The binder in this run, an antibody Fv, covered a mixed surface on a bacterial Knr4/Smi1-like domain-containing protein. The heavy chain lay across strands bearing aromatic and acidic side chains, while the light chain's CDR-L1 reached a largely hydrophobic patch of helix and loop. Nothing here was measured: every structure and outcome is a prediction.

Target sequence: MIEVDKKSIVYPLPSNERIADFEKAYRIEFPSEYKDFLKKYNGATLLTNILKIRDFEYIVERFLCLLDEPNENKIDGWYDLSVVLTQLDDRLIEDEDMVGMNIIPIASMFAGNFICLDYRNNSDPEIVIWFHEESGEFSPVTDKIADSINDFFNMLSKD

Starting design: VH: QVQLVESGGGVVQPGRSLRLSCAASGFTSRIQAMHWVRQAPGKGLEWVAVIFLYRGRQSYIESVKGRFTISRDNSKNTLYLQMNSLRVEDTAVYYCALLGYSSYAPFDNWGQGTLVTVSS VL: DVVMTQSPLSLAVTLGQPASISCRSTQSLSLAPWFVFLNWFQQRPGQSPRRLIYKVSELDSGVPDRFSGSESGTDFTLKISRVEAEDVGLYYCMQDLQLPRTFGQGTKVEIK

The predicted pose of the binder on its target:
């Protein structure tokens, strides 16, 4: 079970309408568990922030947030889902024809890596790590770590 | 804390080979990449190679591609640099390094370096 | 390749006075708004390098707060507010946004 650092929650919490606008803009449907997380814990840091996979240990630094007006929030606006998507741009896309905006970052990791929802093979996304240093323009490099956001949450632990 | 110890340096003639080793000890499960960085006598730092441990991928500076091979033996926590067809310009102190960042686990560890001298 | 250019290459400073080292990158080092991949390293005489600063301005553990980093576009600055004898050595900026990773030429800091 995840434990949230309540002081890290980014307000205002997104409305159903704001979430739906994002989904329409990027032609995706978020898992219901992730929408619940956004509406309760927008942009939060977890106390259960340790990810252990294949003898490796990673830290999940924080979740990205969804804001109505990212430009007006000088501290947390930089961590908005759309802002991060725009910044990473072609490094999340497999093909120059723009069909490949199917890797959606949702949490930052150390060293510039991201936890992402991966819609490339299914409208019900799997969870991947996107590796910053190995990825290039139109050449995202990822590894699957979970079948669902709920499975991902269950992988997280404290120290 | 992670500790790094390099070995395998020495004096060799141009065209010959050396293998450098870097023994890592301590807690290593948070390391995602290991690097070689070199410093020619009286010169600045030059990044040489990386191995990304999770996926096992390597990358090199252009001047050593095809001549140097970075590798790791996970069972022994040992990083290697196989240096073939050595040239005089490869003369340097070679550092094994962990280079990274995080508010919880800053990975800035360097060995003491091992000297490679390539001369006739 | 991203080229990192340092200035000055040599700097003599009176104890207790401020010092400033500049580093320019040939391209943006930003991955995301909070991820600017610029680091500063110190190499004391006869020692291995150590990182002082990552993400432009974040001090590494154990680094005194007299060290600070800043940016303006692709120009980066390391400042020492009051130079101490232990600050003698070489200072390097390094980008780790993309491969190959690249260092500046180094700045030698001496006490005059």

Numbering is sequential along each chain. Binder residues are marked heavy or light, and unmarked residues belong to the target.

## Step 1: heavy L53E

Heavy L53, in CDR-H2, rested against the ring of F56. With glutamate there, the design was far inferior to the start by the score, and the swap was dropped. The variant could not be placed reliably on the target, so its contacts are unknown. A charge probably suited this aromatic neighbor poorly, particularly on an acidic surface.

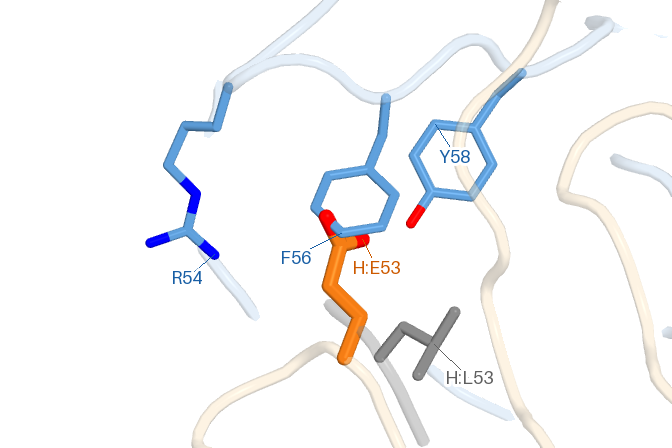
Heavy L53E, laid onto the earlier pose near R54, F56 and Y58, with the old side chain gray, the new one orange and target residues blue. Here and below, any dashes link polar atoms that lie close in one sampled model; a bond that most other predictions lack is treated as absent in the text.

## Step 2: light F35L

Light F35, in CDR-L1, lay against G112. Leucine was computed to be favorable, and this design became the running best. The new side chain only grazed G112, so added contact does not explain the gain. A smaller hydrophobic group may simply have fitted more easily beside the target's backbone.

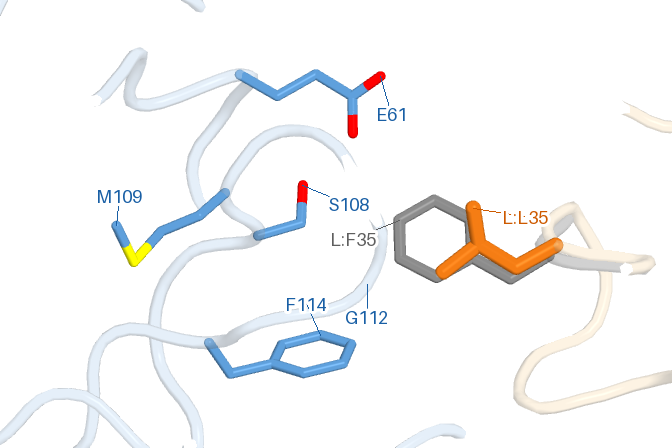
Light F35L near E61, G112 and F114.

## Step 3: heavy S29P/Y54G

Heavy S29 made a backbone hydrogen bond with E57. Heavy Y54 spread over I53, R54, F56, Y58 and F131 and hydrogen-bonded to D143. The pair left the score essentially unchanged and was not kept. Proline preserved the backbone bond and leaned on F56 and E57, while glycine merely brushed F56. New contacts, including heavy R30 with I59, may have offset the missing ring.

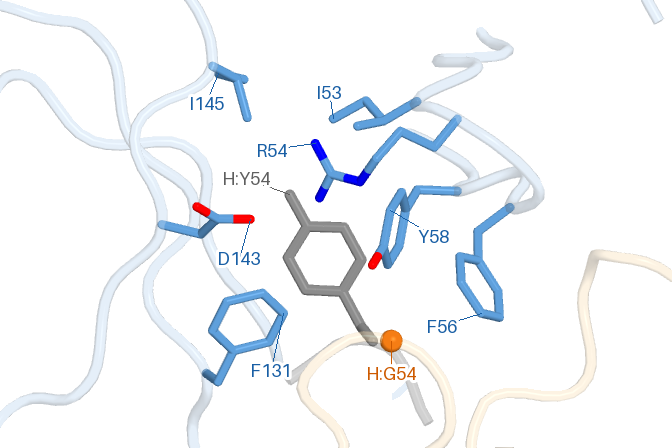
Heavy Y54G near F56, Y58, F131 and D143.

## Step 4: light P33Q/F37I

Light P33 touched W78 and Q87, and light F37 touched A111 and H132. This variant was predicted to bind more weakly and was set aside. Glutamine held on to W78 alone, isoleucine hardly reached H132, and light D96 came close to the similarly charged E133. Thinner packing or repulsion could have been responsible, and neither swap can be blamed separately.

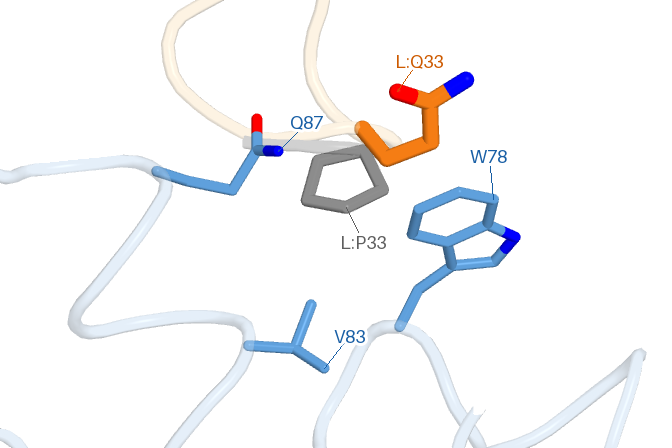
Light P33Q near W78, V83 and Q87.

## Step 5: heavy R30Y, light A32S

Heavy R30, in CDR-H1, formed salt bridges with E57 and D159, while light A32 skimmed Q87. Together the swaps were computed to be strongly unfavorable, and both were discarded. Tyrosine hydrogen-bonded to E57 but could not replace the charge pairing, a likely cost. Serine still skimmed Q87, though light W34 lost F114, so the light chain may have contributed too.

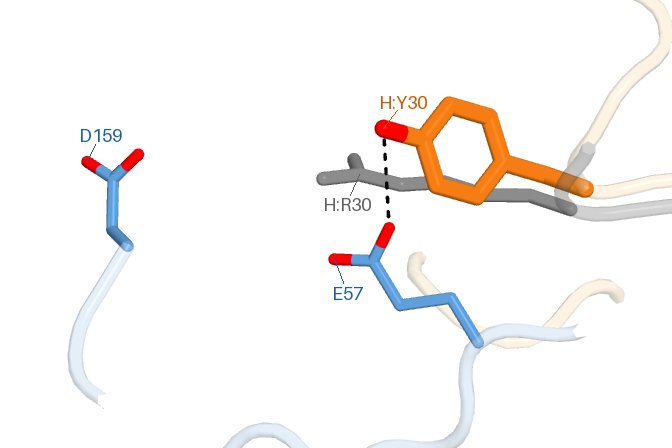
Heavy R30Y near E57 and D159.

## Step 6: light L31Q/L35A

Light L31 nestled among L88, G112 and H132, and light L35 lay just within reach of G112. By the score, the variant was inferior, so the running best stood. Glutamine hydrogen-bonded to H132 and the G112 backbone, alanine made no lasting contact, and light P33 lost Q87. The new polar bonds apparently did not make up for removing two leucines from a hydrophobic patch.

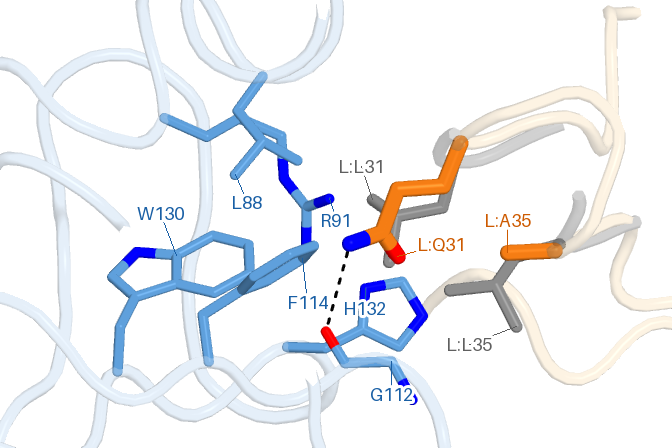
Light L31Q/L35A near L88, G112, F114 and H132.

## Step 7: heavy Y54S

Heavy Y54, with its broad footprint around F56 and its bond to D143, was now changed alone. Predicted binding stayed about level, and tyrosine was retained. Serine touched F56 and hydrogen-bonded to Y58, while heavy S29 gained F56 and light L97 gained a backbone bond to H132. Together with step 3, this suggested that the ring was dispensable despite its many neighbors.

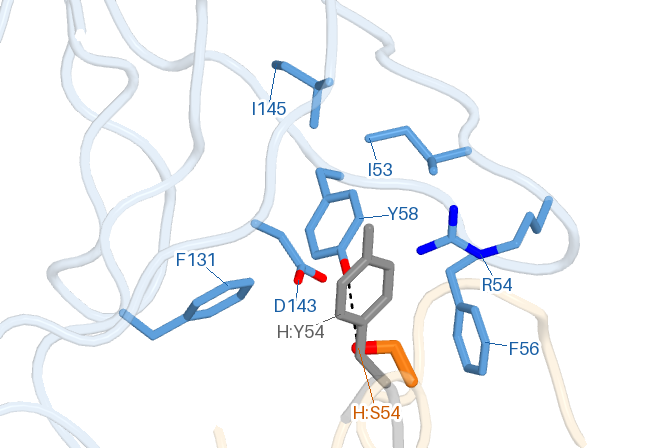
Heavy Y54S near F56, Y58, F131 and D143.

## Step 8: heavy R30S, light A32K

These swaps replaced heavy R30, the partner of E57 and D159, and light A32, at the fringe of Q87. The design was predicted to bind much more weakly and was not carried forward. Serine scarcely reached E57. Lysine settled against F114, while light W34 lost V84 and F114 and light P33 lost Q87. As in step 5, broken salt bridges coincided with a disturbed CDR-L1, leaving the cause shared or uncertain.

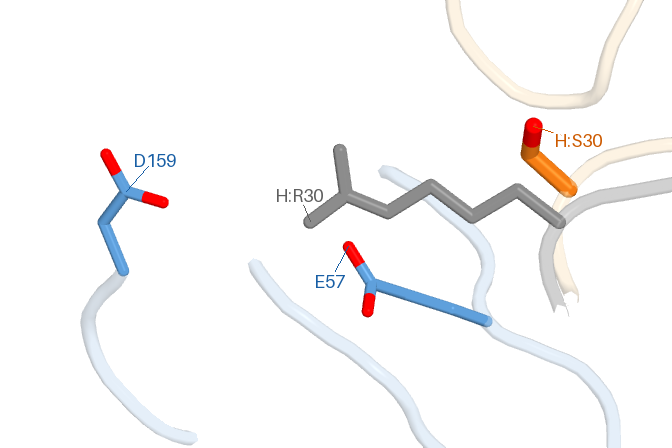
Heavy R30S near E57 and D159.

## Step 9: heavy P106Y

Heavy P106, in CDR-H3, made only glancing contact with F110. Tyrosine was computed to be roughly neutral and was not adopted. Its ring reached I59, but contact at this peripheral position seemed to be worth little.

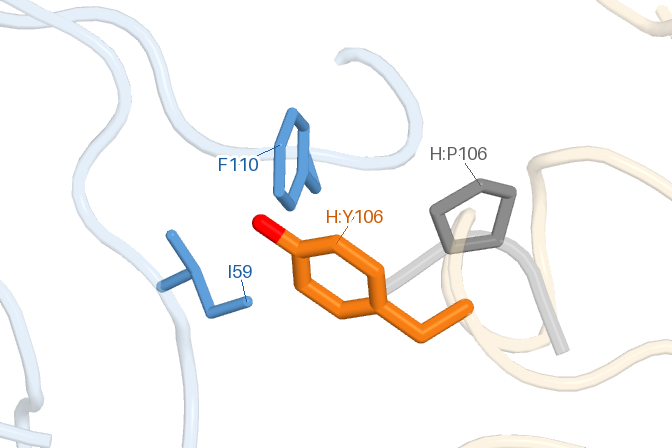
Heavy P106Y near I59 and F110, with the old binder laid onto the new pose.

## Step 10: heavy Y54P, light L35E

Heavy Y54 covered the strands around F56 and bonded to D143, and light L35 grazed G112. The combination proved inferior by the score and was left behind. Proline kept only F56, and glutamate sat near the negative E61, although heavy R55 gained a salt bridge with D143. Since losing the tyrosine had been tolerated before, repulsion is a plausible cause, but proline may also have strained CDR-H2.

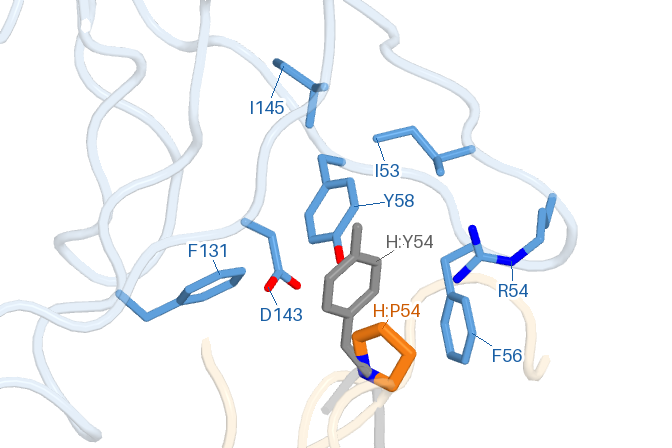
Heavy Y54P near F56, Y58, F131 and D143.

## Step 11: heavy I31V, light P33W

Heavy I31 brushed F56, and light P33 lay against W78 and Q87. Tighter binding was predicted for the pair, which became the running best. Valine and tryptophan kept the same partners, but light L31 now reached W130, light L35 reached F114 and heavy S29 leaned on E57. CDR-L1 may have seated itself better, though neither swap was tested alone.

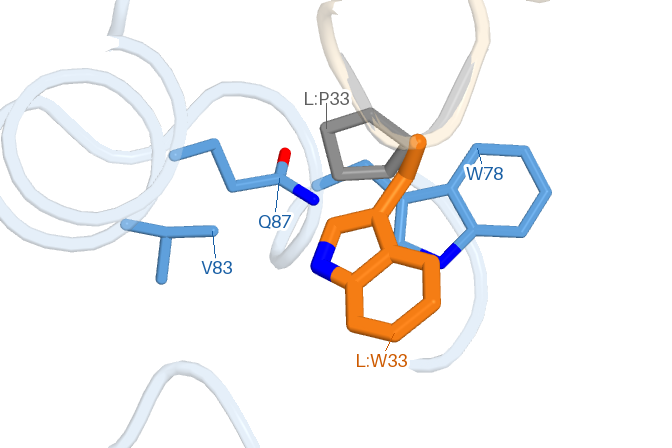
Light P33W near W78, V83 and Q87.

## Step 12: heavy R55T/P106D

Heavy R55 touched F131 and V141 and formed a salt bridge with E134, whereas heavy P106 had no consistent partner. The result was superior by the score, and both swaps joined the running best. Threonine kept F131 and hydrogen-bonded to E134, while aspartate stayed clear of the target. Heavy R57 gained V141, and hydrogen bonds appeared from heavy Y101 to E133 and heavy S29 to E57, though a few other contacts lapsed. Either swap might have helped these neighbors settle.

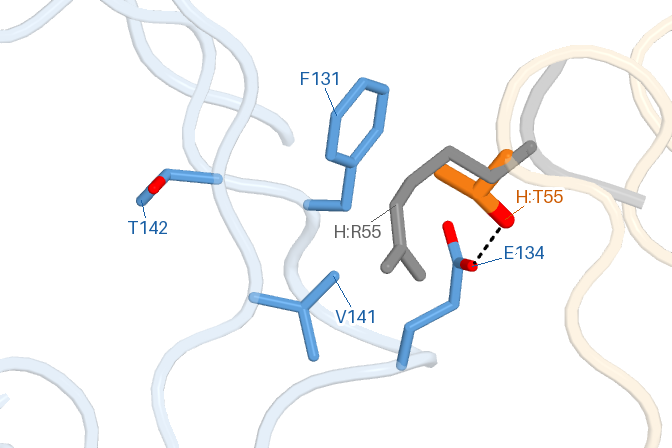
Heavy R55T near F131, E134 and V141.

## Step 13: heavy Y101L, light L31R

Heavy Y101, in CDR-H3, touched A111 and H132 and bonded to E133. Light L31 sat among L88, G112, W130 and H132. The computed effect was very unfavorable, and neither swap survived. Leucine kept only A111, while arginine gave up the hydrophobic site and lay against the positive R91. Repulsion and the lost hydrogen bond probably both mattered.

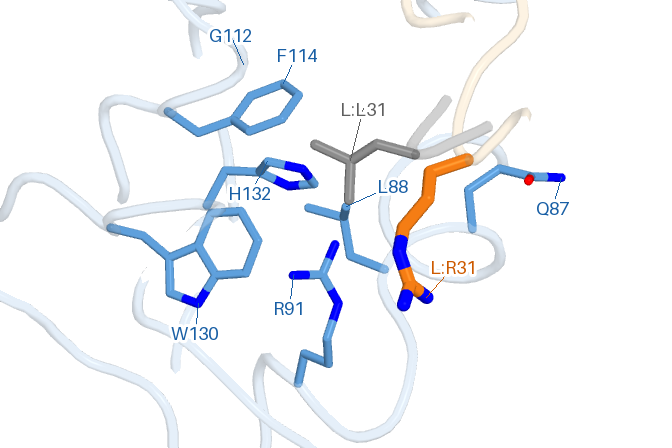
Light L31R near L88, R91, W130 and H132.

## Step 14: light W33L

Light W33 rested on W78 and Q87, with a backbone hydrogen bond to Q87. Leucine made no appreciable difference to the score, so tryptophan stayed. All those contacts persisted, suggesting that a large aromatic ring was unnecessary here.

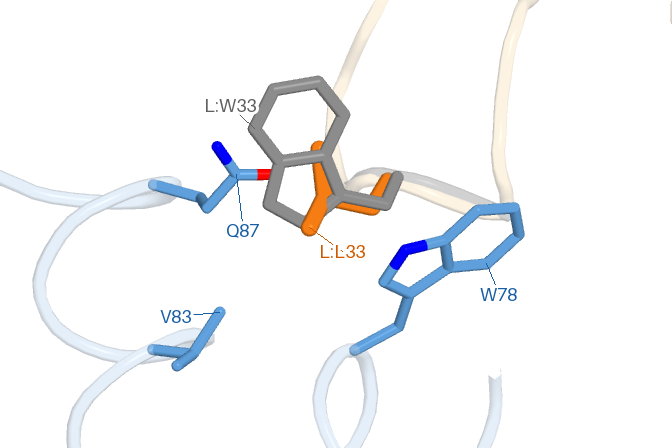
Light W33L near W78, V83 and Q87.

## Step 15: heavy Y101W, light A32E

Heavy Y101 linked A111, H132 and E133, and light A32 lightly touched Q87. Weaker binding was predicted, and the running best was kept. Tryptophan, lacking the hydroxyl, lost the E133 bond along with H132. Glutamate pressed against Q87 and F114, while light L31 lost W130 and light W33 lost its backbone bond. Either change could account for the decline.

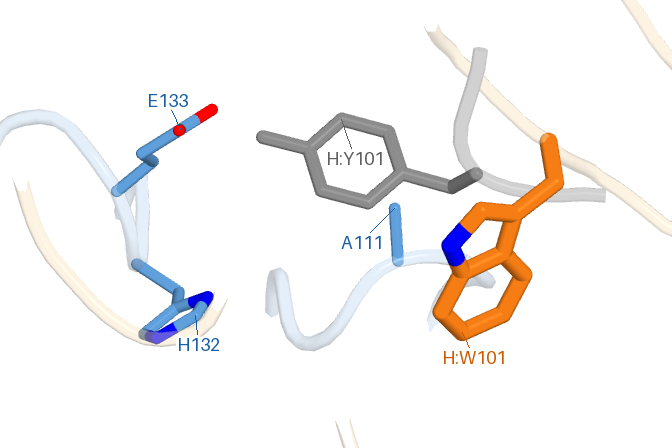
Heavy Y101W near A111, H132 and E133.

## What the predictions favor

The overall best came from step 12 and carried heavy I31V/R55T/P106D and light P33W/F35L. It was far superior to the start by the score, with a confidently predicted interface.

Final design: VH: QVQLVESGGGVVQPGRSLRLSCAASGFTSRVQAMHWVRQAPGKGLEWVAVIFLYTGRQSYIESVKGRFTISRDNSKNTLYLQMNSLRVEDTAVYYCALLGYSSYADFDNWGQGTLVTVSS VL: DVVMTQSPLSLAVTLGQPASISCRSTQSLSLAWWLVFLNWFQQRPGQSPRRLIYKVSELDSGVPDRFSGSESGTDFTLKISRVEAEDVGLYYCMQDLQLPRTFGQGTKVEIK

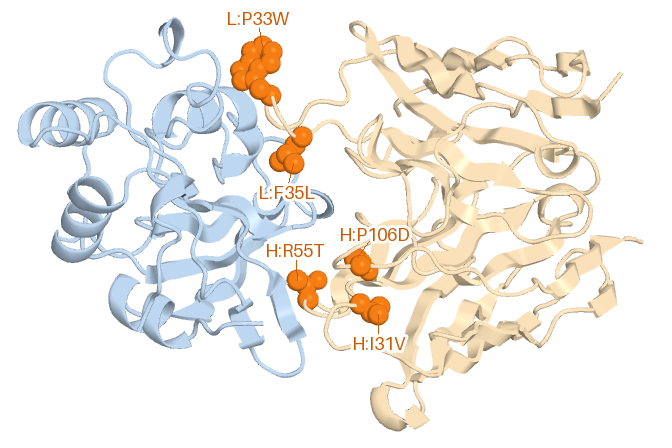
The final complex, with the target pale blue, the binder pale orange and side chains that differ from the start as orange spheres.

On the heavy chain, the predictions favor a hydrophobic side chain at heavy 53 against F56. They also favor arginine at heavy 30 for E57 and D159, and tyrosine at heavy 101 for H132 and E133, although these two were only changed alongside other swaps. Threonine served at heavy 55 beside E134, and heavy 54 and 106 tolerated quite different side chains.

On the light chain, they favor a hydrophobic CDR-L1: leucine at light 31 near L88 and W130, tryptophan or leucine at light 33 against W78, and leucine over phenylalanine at light 35. Light W34 and light F37 supplied further aromatic contact and light R101 paired with E133, though none was tested alone.

The features to avoid, mostly inferred from paired swaps, are acids facing F56 or E61, positive charge beside R91, and polar replacements at light 31 or 32. Extra contacts alone did not reliably improve predicted binding.